Substitutions in a helical minibinder against a mycobacterial STAS domain protein

The starting design was a 70-residue helical minibinder, modelled with its first and third helices lying against a helix near the C-terminus of its target, a STAS domain-containing protein from Mycobacteriaceae. All the structures and binding outcomes here are computer predictions, and none was measured.

Target sequence: MTFRRPRTRRRHRDRARFVCRVEHSTTIVAVRGDIDGSNAYDLLQEARGRTVIRHAPLILDLTAVTFLGADGLRTLLAISRRHASTAPPWIVVPGRAASRLLQIGDTARQIPTAESVHEALTILFWDDLVNG

Starting binder sequence: DLKEMFKAFYERVDSGSISEEEFDEFLDRFIKALRKALSKSGGSEDTEEKARRMAKKLRKYFKYLKSQKQ

From the binder's first helix, Lys3 rested on target Trp126, Tyr10 on Thr122, and Phe6 on Thr122, Phe125 and Trp126. From the third, Met54 and Leu58 met target Leu129, while Lys57 lay along Phe125 and Leu129 and formed a salt bridge with Asp128. Binder Arg53 hydrogen-bonded to the backbone of target Gly132. Farther along, binder Tyr61 and Tyr64 both touched the target's loop residue His24, with Tyr61 also reaching Phe125. Each step altered the binder and was compared with the current lead, initially this design.

The first step, p.Tyr64Arg, came out level in the prediction. Arginine lay against target His24 as tyrosine had. Its long chain and flat guanidinium group can plausibly stand in for a ring there, but it found no new partner, and the lead was unchanged.

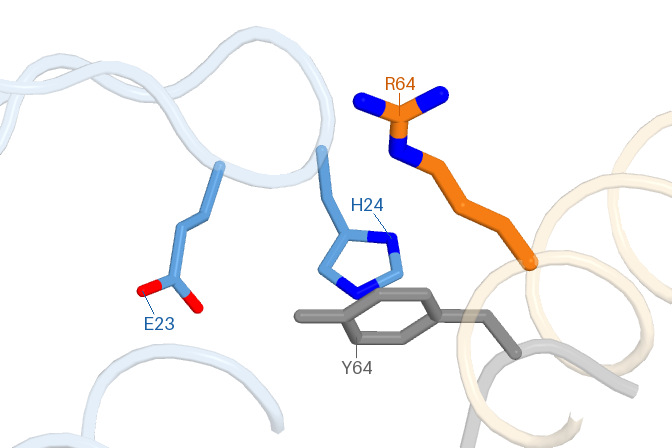
Close-up of p.Tyr64Arg near target Glu23 and His24, with the old side chain in gray, the new one in orange and target residues in blue. The close-ups each come from a single predicted structure, whose polar contacts are dashed; the discussion ignores those that don't recur across predictions.

The p.Lys50Leu variant was a poorer predicted binder and was dropped. Lys50, on the third helix, had only grazed target Val130, and with leucine the binder could not be placed reliably. So marginal a contact does not explain the loss.

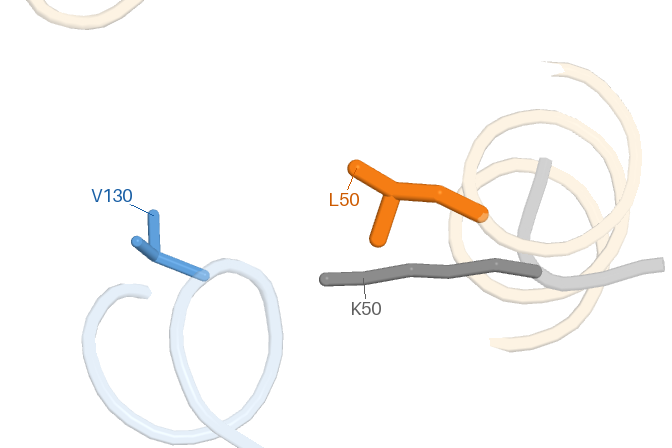
Close-up of p.Lys50Leu beside target Val130.

Next, p.Phe6Leu came out behind in the prediction, with no dependable binding arrangement, so phenylalanine stayed. Its ring had spanned target Thr122, Phe125 and Trp126. Leucine is also hydrophobic, but it is smaller and lacks a flat face, and it probably filled this aromatic patch less well.

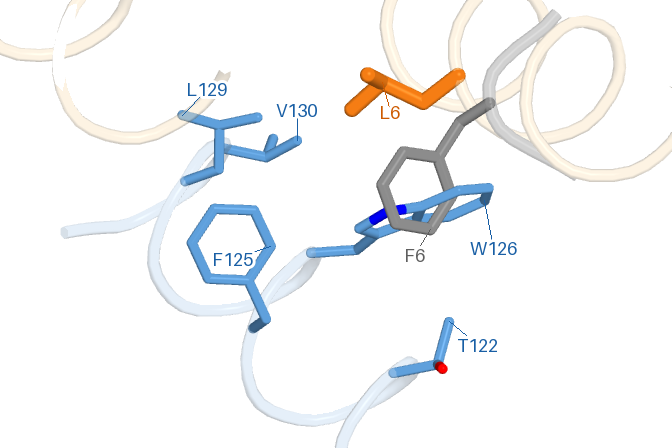
Close-up of p.Phe6Leu among target Thr122, Phe125, Trp126, Leu129 and Val130.

The pair p.Arg53Ser/p.Tyr61Ser was predicted to bind more weakly and was set aside. The complex became uncertain, but serine would be too short to reproduce either the Arg53 hydrogen bond to target Gly132 or the Tyr61 packing against target His24 and Phe125. Either loss, or both, could have been responsible.

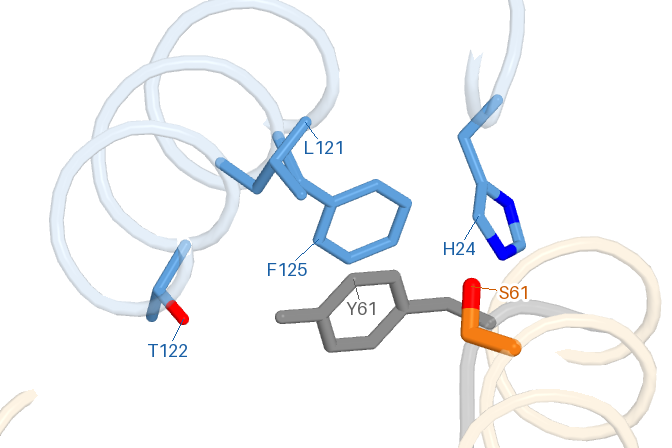
Close-up of p.Tyr61Ser, laid onto the earlier design's pose, with target His24, Leu121, Thr122 and Phe125.

With p.Lys57Met, the design fell behind in the prediction and its position on the target became unclear. Lysine had done two jobs, laying its hydrocarbon stem on target Phe125 and Leu129 and pairing its charge with Asp128. Methionine can imitate only the stem, which suggests that the charged tip mattered in this design. Lysine was retained.

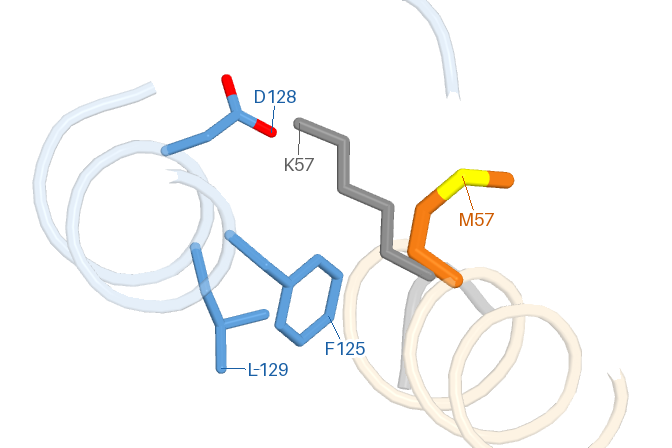
Close-up of p.Lys57Met, laid onto the earlier design's pose, with target Phe125, Asp128 and Leu129.

The substitution p.Tyr10Glu made no real difference to predicted binding. Tyrosine had rested on target Thr122; glutamate kept that contact, added a hydrogen bond to it and reached His118. The new polar interaction may merely have offset the lost ring and the cost of partly burying a charge. The starting design remained the lead.

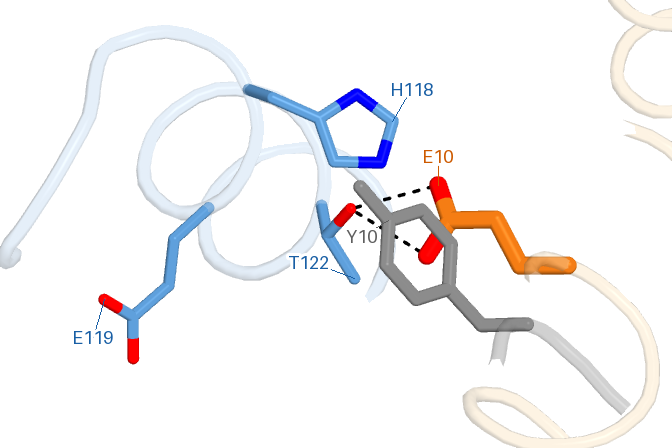
Close-up of p.Tyr10Glu with target His118, Glu119 and Thr122.

The combination p.Arg53Asn/p.Leu58Phe was a poorer predicted binder, lacked a trustworthy pose and was discarded. Asparagine may have fallen short of the target Gly132 backbone that arginine had reached, or phenylalanine may have crowded the spot where binder Leu58 met target Leu129. The two effects could not be separated.

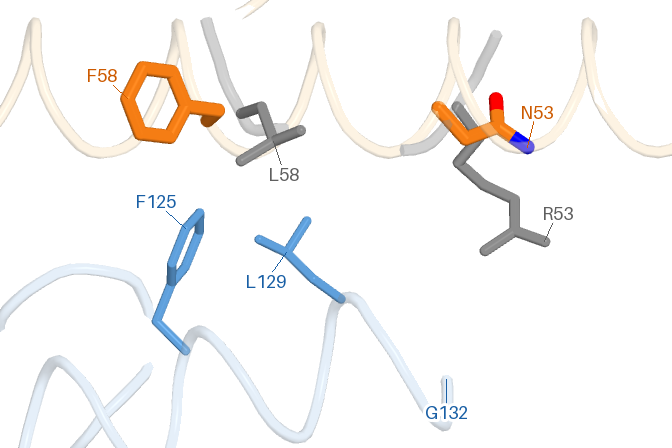
Close-up of p.Arg53Asn/p.Leu58Phe with target Phe125, Leu129 and Gly132.

Then p.Asp14Met/p.Tyr61His came out ahead in the prediction and became the current lead. Asp14, on the first helix, had had no lasting partner, whereas methionine reached target His118. At position 61, histidine gave up tyrosine's contact with target His24, kept Phe125, and settled against Leu121 and Thr122, hydrogen-bonding to the threonine. Elsewhere, binder Tyr10 gained contact with target Glu119, and binder Gln68 with target His118. The binder appeared to engage more of the target helix, through a flexible nonpolar chain and a compact polar ring, though neither substitution can be credited alone.

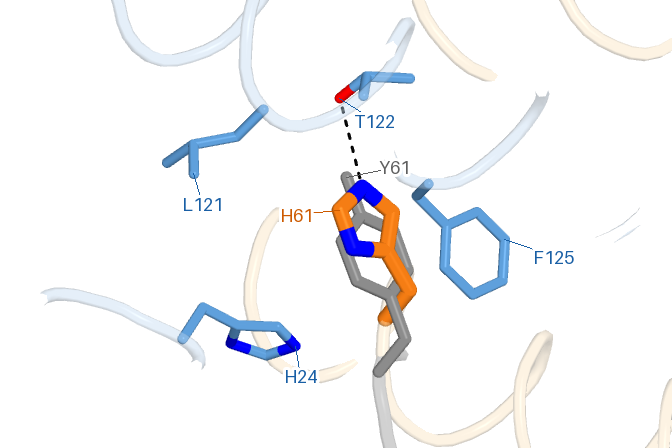
Close-up of p.Tyr61His with target His24, Leu121, Thr122 and Phe125.

On that background, p.Tyr64Trp was predicted to bind far more tightly and took over as the lead. In the preceding lead, Tyr64 had touched target His24 and hydrogen-bonded to Glu23. Tryptophan lost the hydrogen bond but kept His24 and extended to His118 and Leu121. Its broad indole ring thus bridged the target's loop and helix, which neither tyrosine nor arginine had done from this position, and that added packing probably explains the gain.

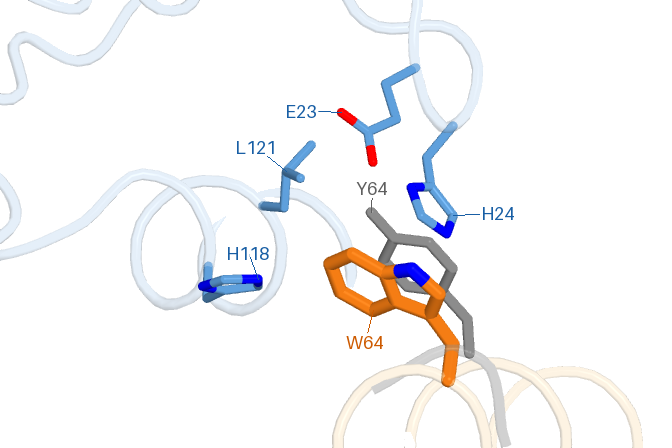
Close-up of p.Tyr64Trp with target Glu23, His24, His118 and Leu121.

The p.His61Val variant came out far behind in the prediction, with no convincing placement, and histidine was kept. It had packed against target Thr122 and Phe125 while hydrogen-bonding to Thr122. Valine's short, branched side chain offers neither a ring nor a polar group, and it is less comfortable in a helix. As with the earlier serine-containing pair, the result was consistent with a need for a ring's reach here.

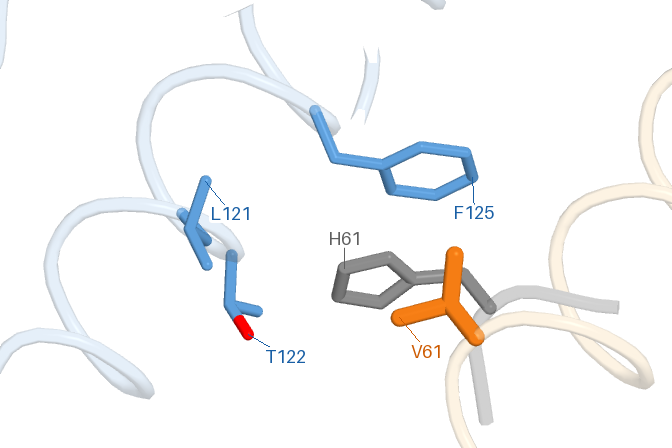
Close-up of p.His61Val, laid onto the earlier design's pose, with target Leu121, Thr122 and Phe125.

Substituting p.Met54Phe gave a much poorer predicted binder, which was not kept. Both side chains touched target Leu129, so the contacts alone do not account for the drop. A rigid ring may simply have fitted less well than flexible methionine.

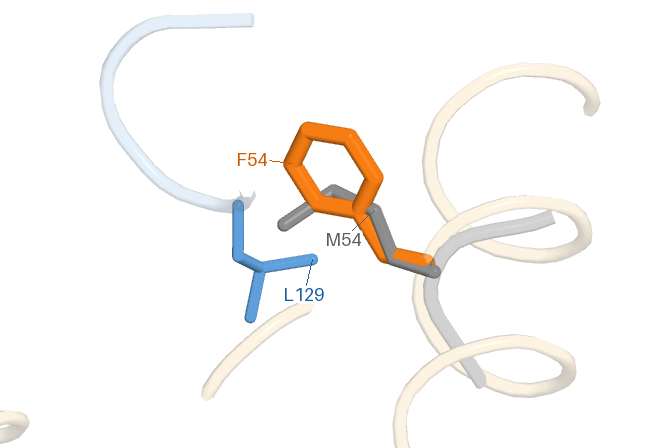
Close-up of p.Met54Phe beside target Leu129.

The p.Leu65Lys design was predicted to bind far more weakly, and it too was dropped. Leu65 had only brushed target His118 and Thr122, yet with lysine no reliable complex emerged. Those light contacts say little about why; possibly the charge was unwelcome so close to the interface, or leucine had helped to support the binder's own helices.

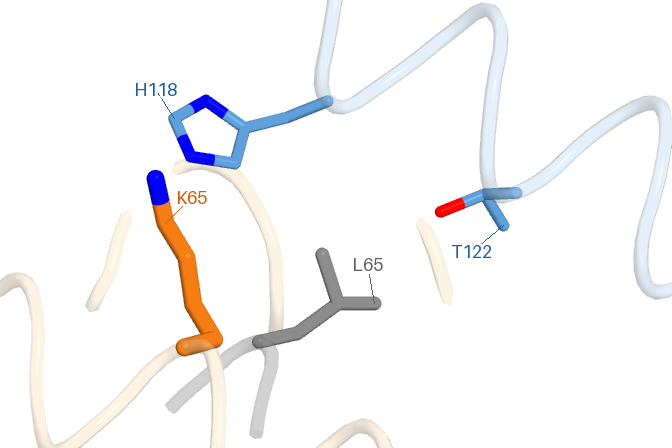
Close-up of p.Leu65Lys, laid onto the earlier design's pose, with target His118 and Thr122.

In the following step, p.Lys7Trp came out ahead in the prediction and was carried forward as the current lead. Lys7, on the first helix, had made no persistent contact. Tryptophan lay across target Glu119, Thr122 and Ile123, and the likely benefit was that a large ring now covered more of the target helix, including the hydrophobic isoleucine.

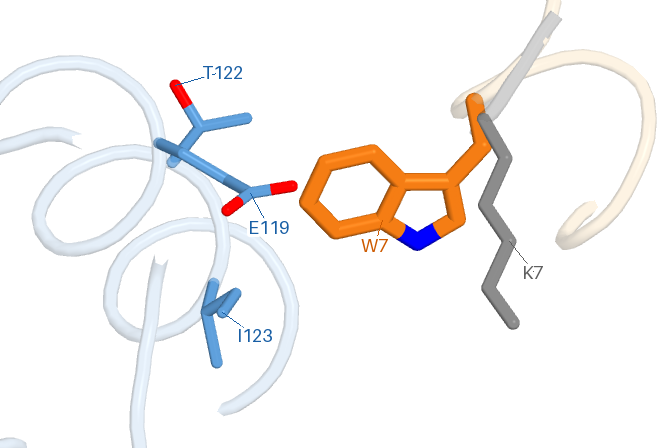
Close-up of p.Lys7Trp with target Glu119, Thr122 and Ile123.

Predicted binding was essentially unchanged by p.Tyr10Phe, and tyrosine stayed. Removing the hydroxyl cost a hydrogen bond to the backbone of target Glu119, but the ring still met Glu119 and Thr122 and now touched His118. Together with the glutamate result, this suggested a tolerant position where that hydrogen bond was dispensable.

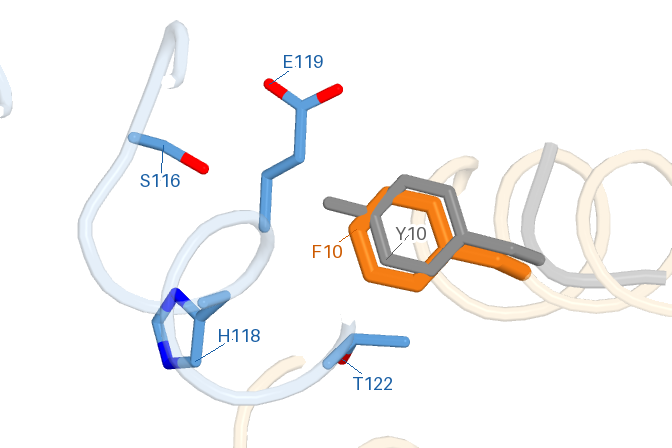
Close-up of p.Tyr10Phe with target Ser116, His118, Glu119 and Thr122.

The p.Lys56Arg variant tied with the lead in the prediction and did not replace it. Neither side chain at this third-helix position engaged the target consistently, and the exchange preserved the positive charge, so the interface had little reason to change.

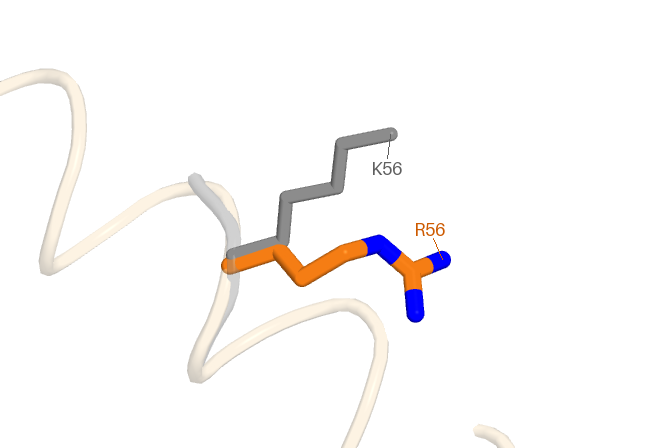
Close-up of p.Lys56Arg, with no target residue near enough to be drawn.

The pair p.Tyr10Phe/p.Glu48Arg was about as good a predicted binder as the lead, which stood. Phenylalanine again traded the hydrogen bond to the target Glu119 backbone for contact with His118. Binder position 48 had no regular partner on the target before or after, and reversing its charge added nothing evident.

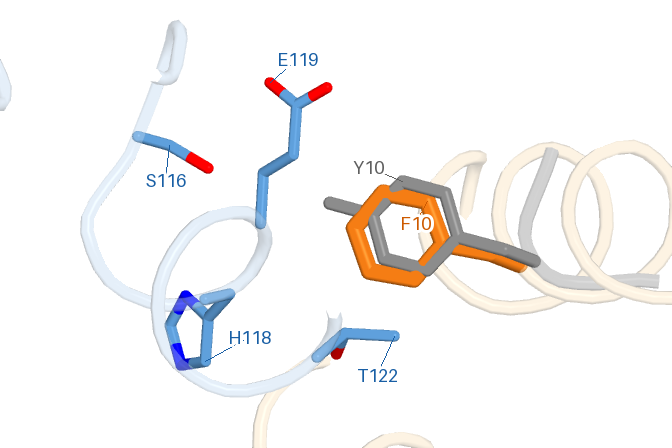
Close-up of p.Tyr10Phe with target Ser116, His118, Glu119 and Thr122.

With p.Phe6Trp/p.Trp64Asn, the design came out well behind in the prediction, a large loss, and was rejected. Trp6 met the same target residues as phenylalanine: Thr122, Phe125 and Trp126. Asn64 touched and hydrogen-bonded to target His24 but no longer reached His118 or Leu121. Binder His61 also shifted its packing from target Thr122 to Leu121, and binder Leu58 lost target Leu129. Removal of the bridging indole is a plausible cause, given the earlier gain at position 64, but extra bulk at position 6 may also have disturbed the fit.

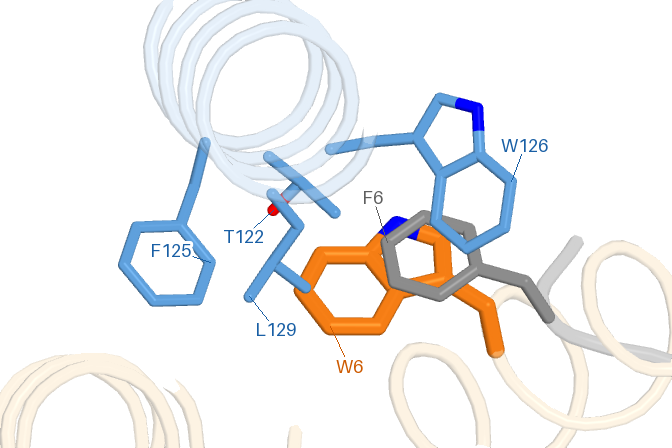
Close-up of p.Phe6Trp with target Thr122, Phe125, Trp126 and Leu129.

The combination p.Glu25Arg/p.Gln68Glu finished even with the lead in the prediction and was not adopted. Position 25, on the binder's second helix, did not engage the target in either form. Glu68 kept glutamine's contact with target His118 and added a hydrogen bond, perhaps worth little at an edge where water can compete for it.

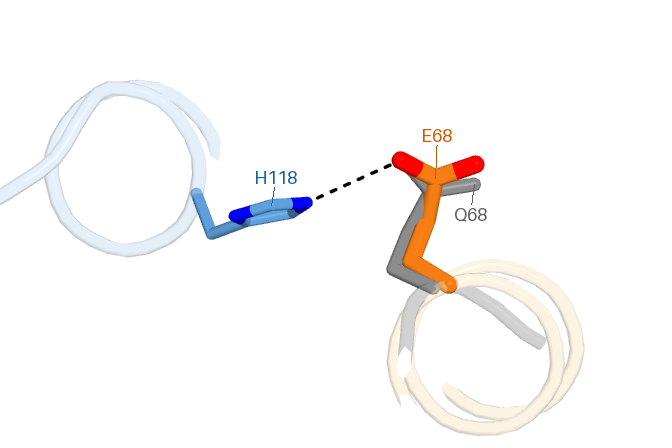
Close-up of p.Gln68Glu beside target His118.

The best design overall carried p.Lys7Trp/p.Asp14Met/p.Tyr61His/p.Tyr64Trp. It was a far better predicted binder than the starting design, and its interface was modelled with confidence.

Final binder sequence: DLKEMFWAFYERVMSGSISEEEFDEFLDRFIKALRKALSKSGGSEDTEEKARRMAKKLRKHFKWLKSQKQ

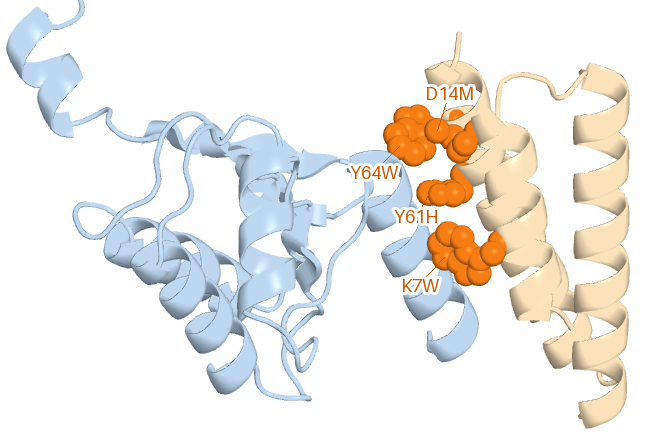
The whole final complex, with the target in pale blue, the binder in pale orange and side chains that differ from the start as orange spheres.

For this target, the predictions favor broad packing along the helix from His118 to Leu129. On the binder's first helix, that means phenylalanine at position 6 against target Thr122, Phe125 and Trp126, and tryptophan at 7 over target Glu119, Thr122 and Ile123. On the third, they favor tryptophan at 64 to bridge target His24, His118 and Leu121, and histidine at 61 to pack on target Phe125 and hydrogen-bond to Thr122. That histidine arrived together with Met14, which joined binder Leu65 and Gln68 around target His118. Near target Leu129, the predictions support keeping the binder's aliphatic Met54 and Leu58, along with Lys57, although its salt bridge to target Asp128 was absent from the final model.

The predictions argue against leucine at binder positions 6 or 50, phenylalanine at 54, methionine at 57, valine at 61 and lysine at 65. Shortening the side chain at 53 or 64 and enlarging it at 58 are also suspect, though these were tried only in pairs. Binder position 10 was tolerant, and changing charges away from the interface brought no predicted benefit. Extra hydrogen bonds did not reliably help either; the clearest predicted gains came from large rings that covered additional target surface.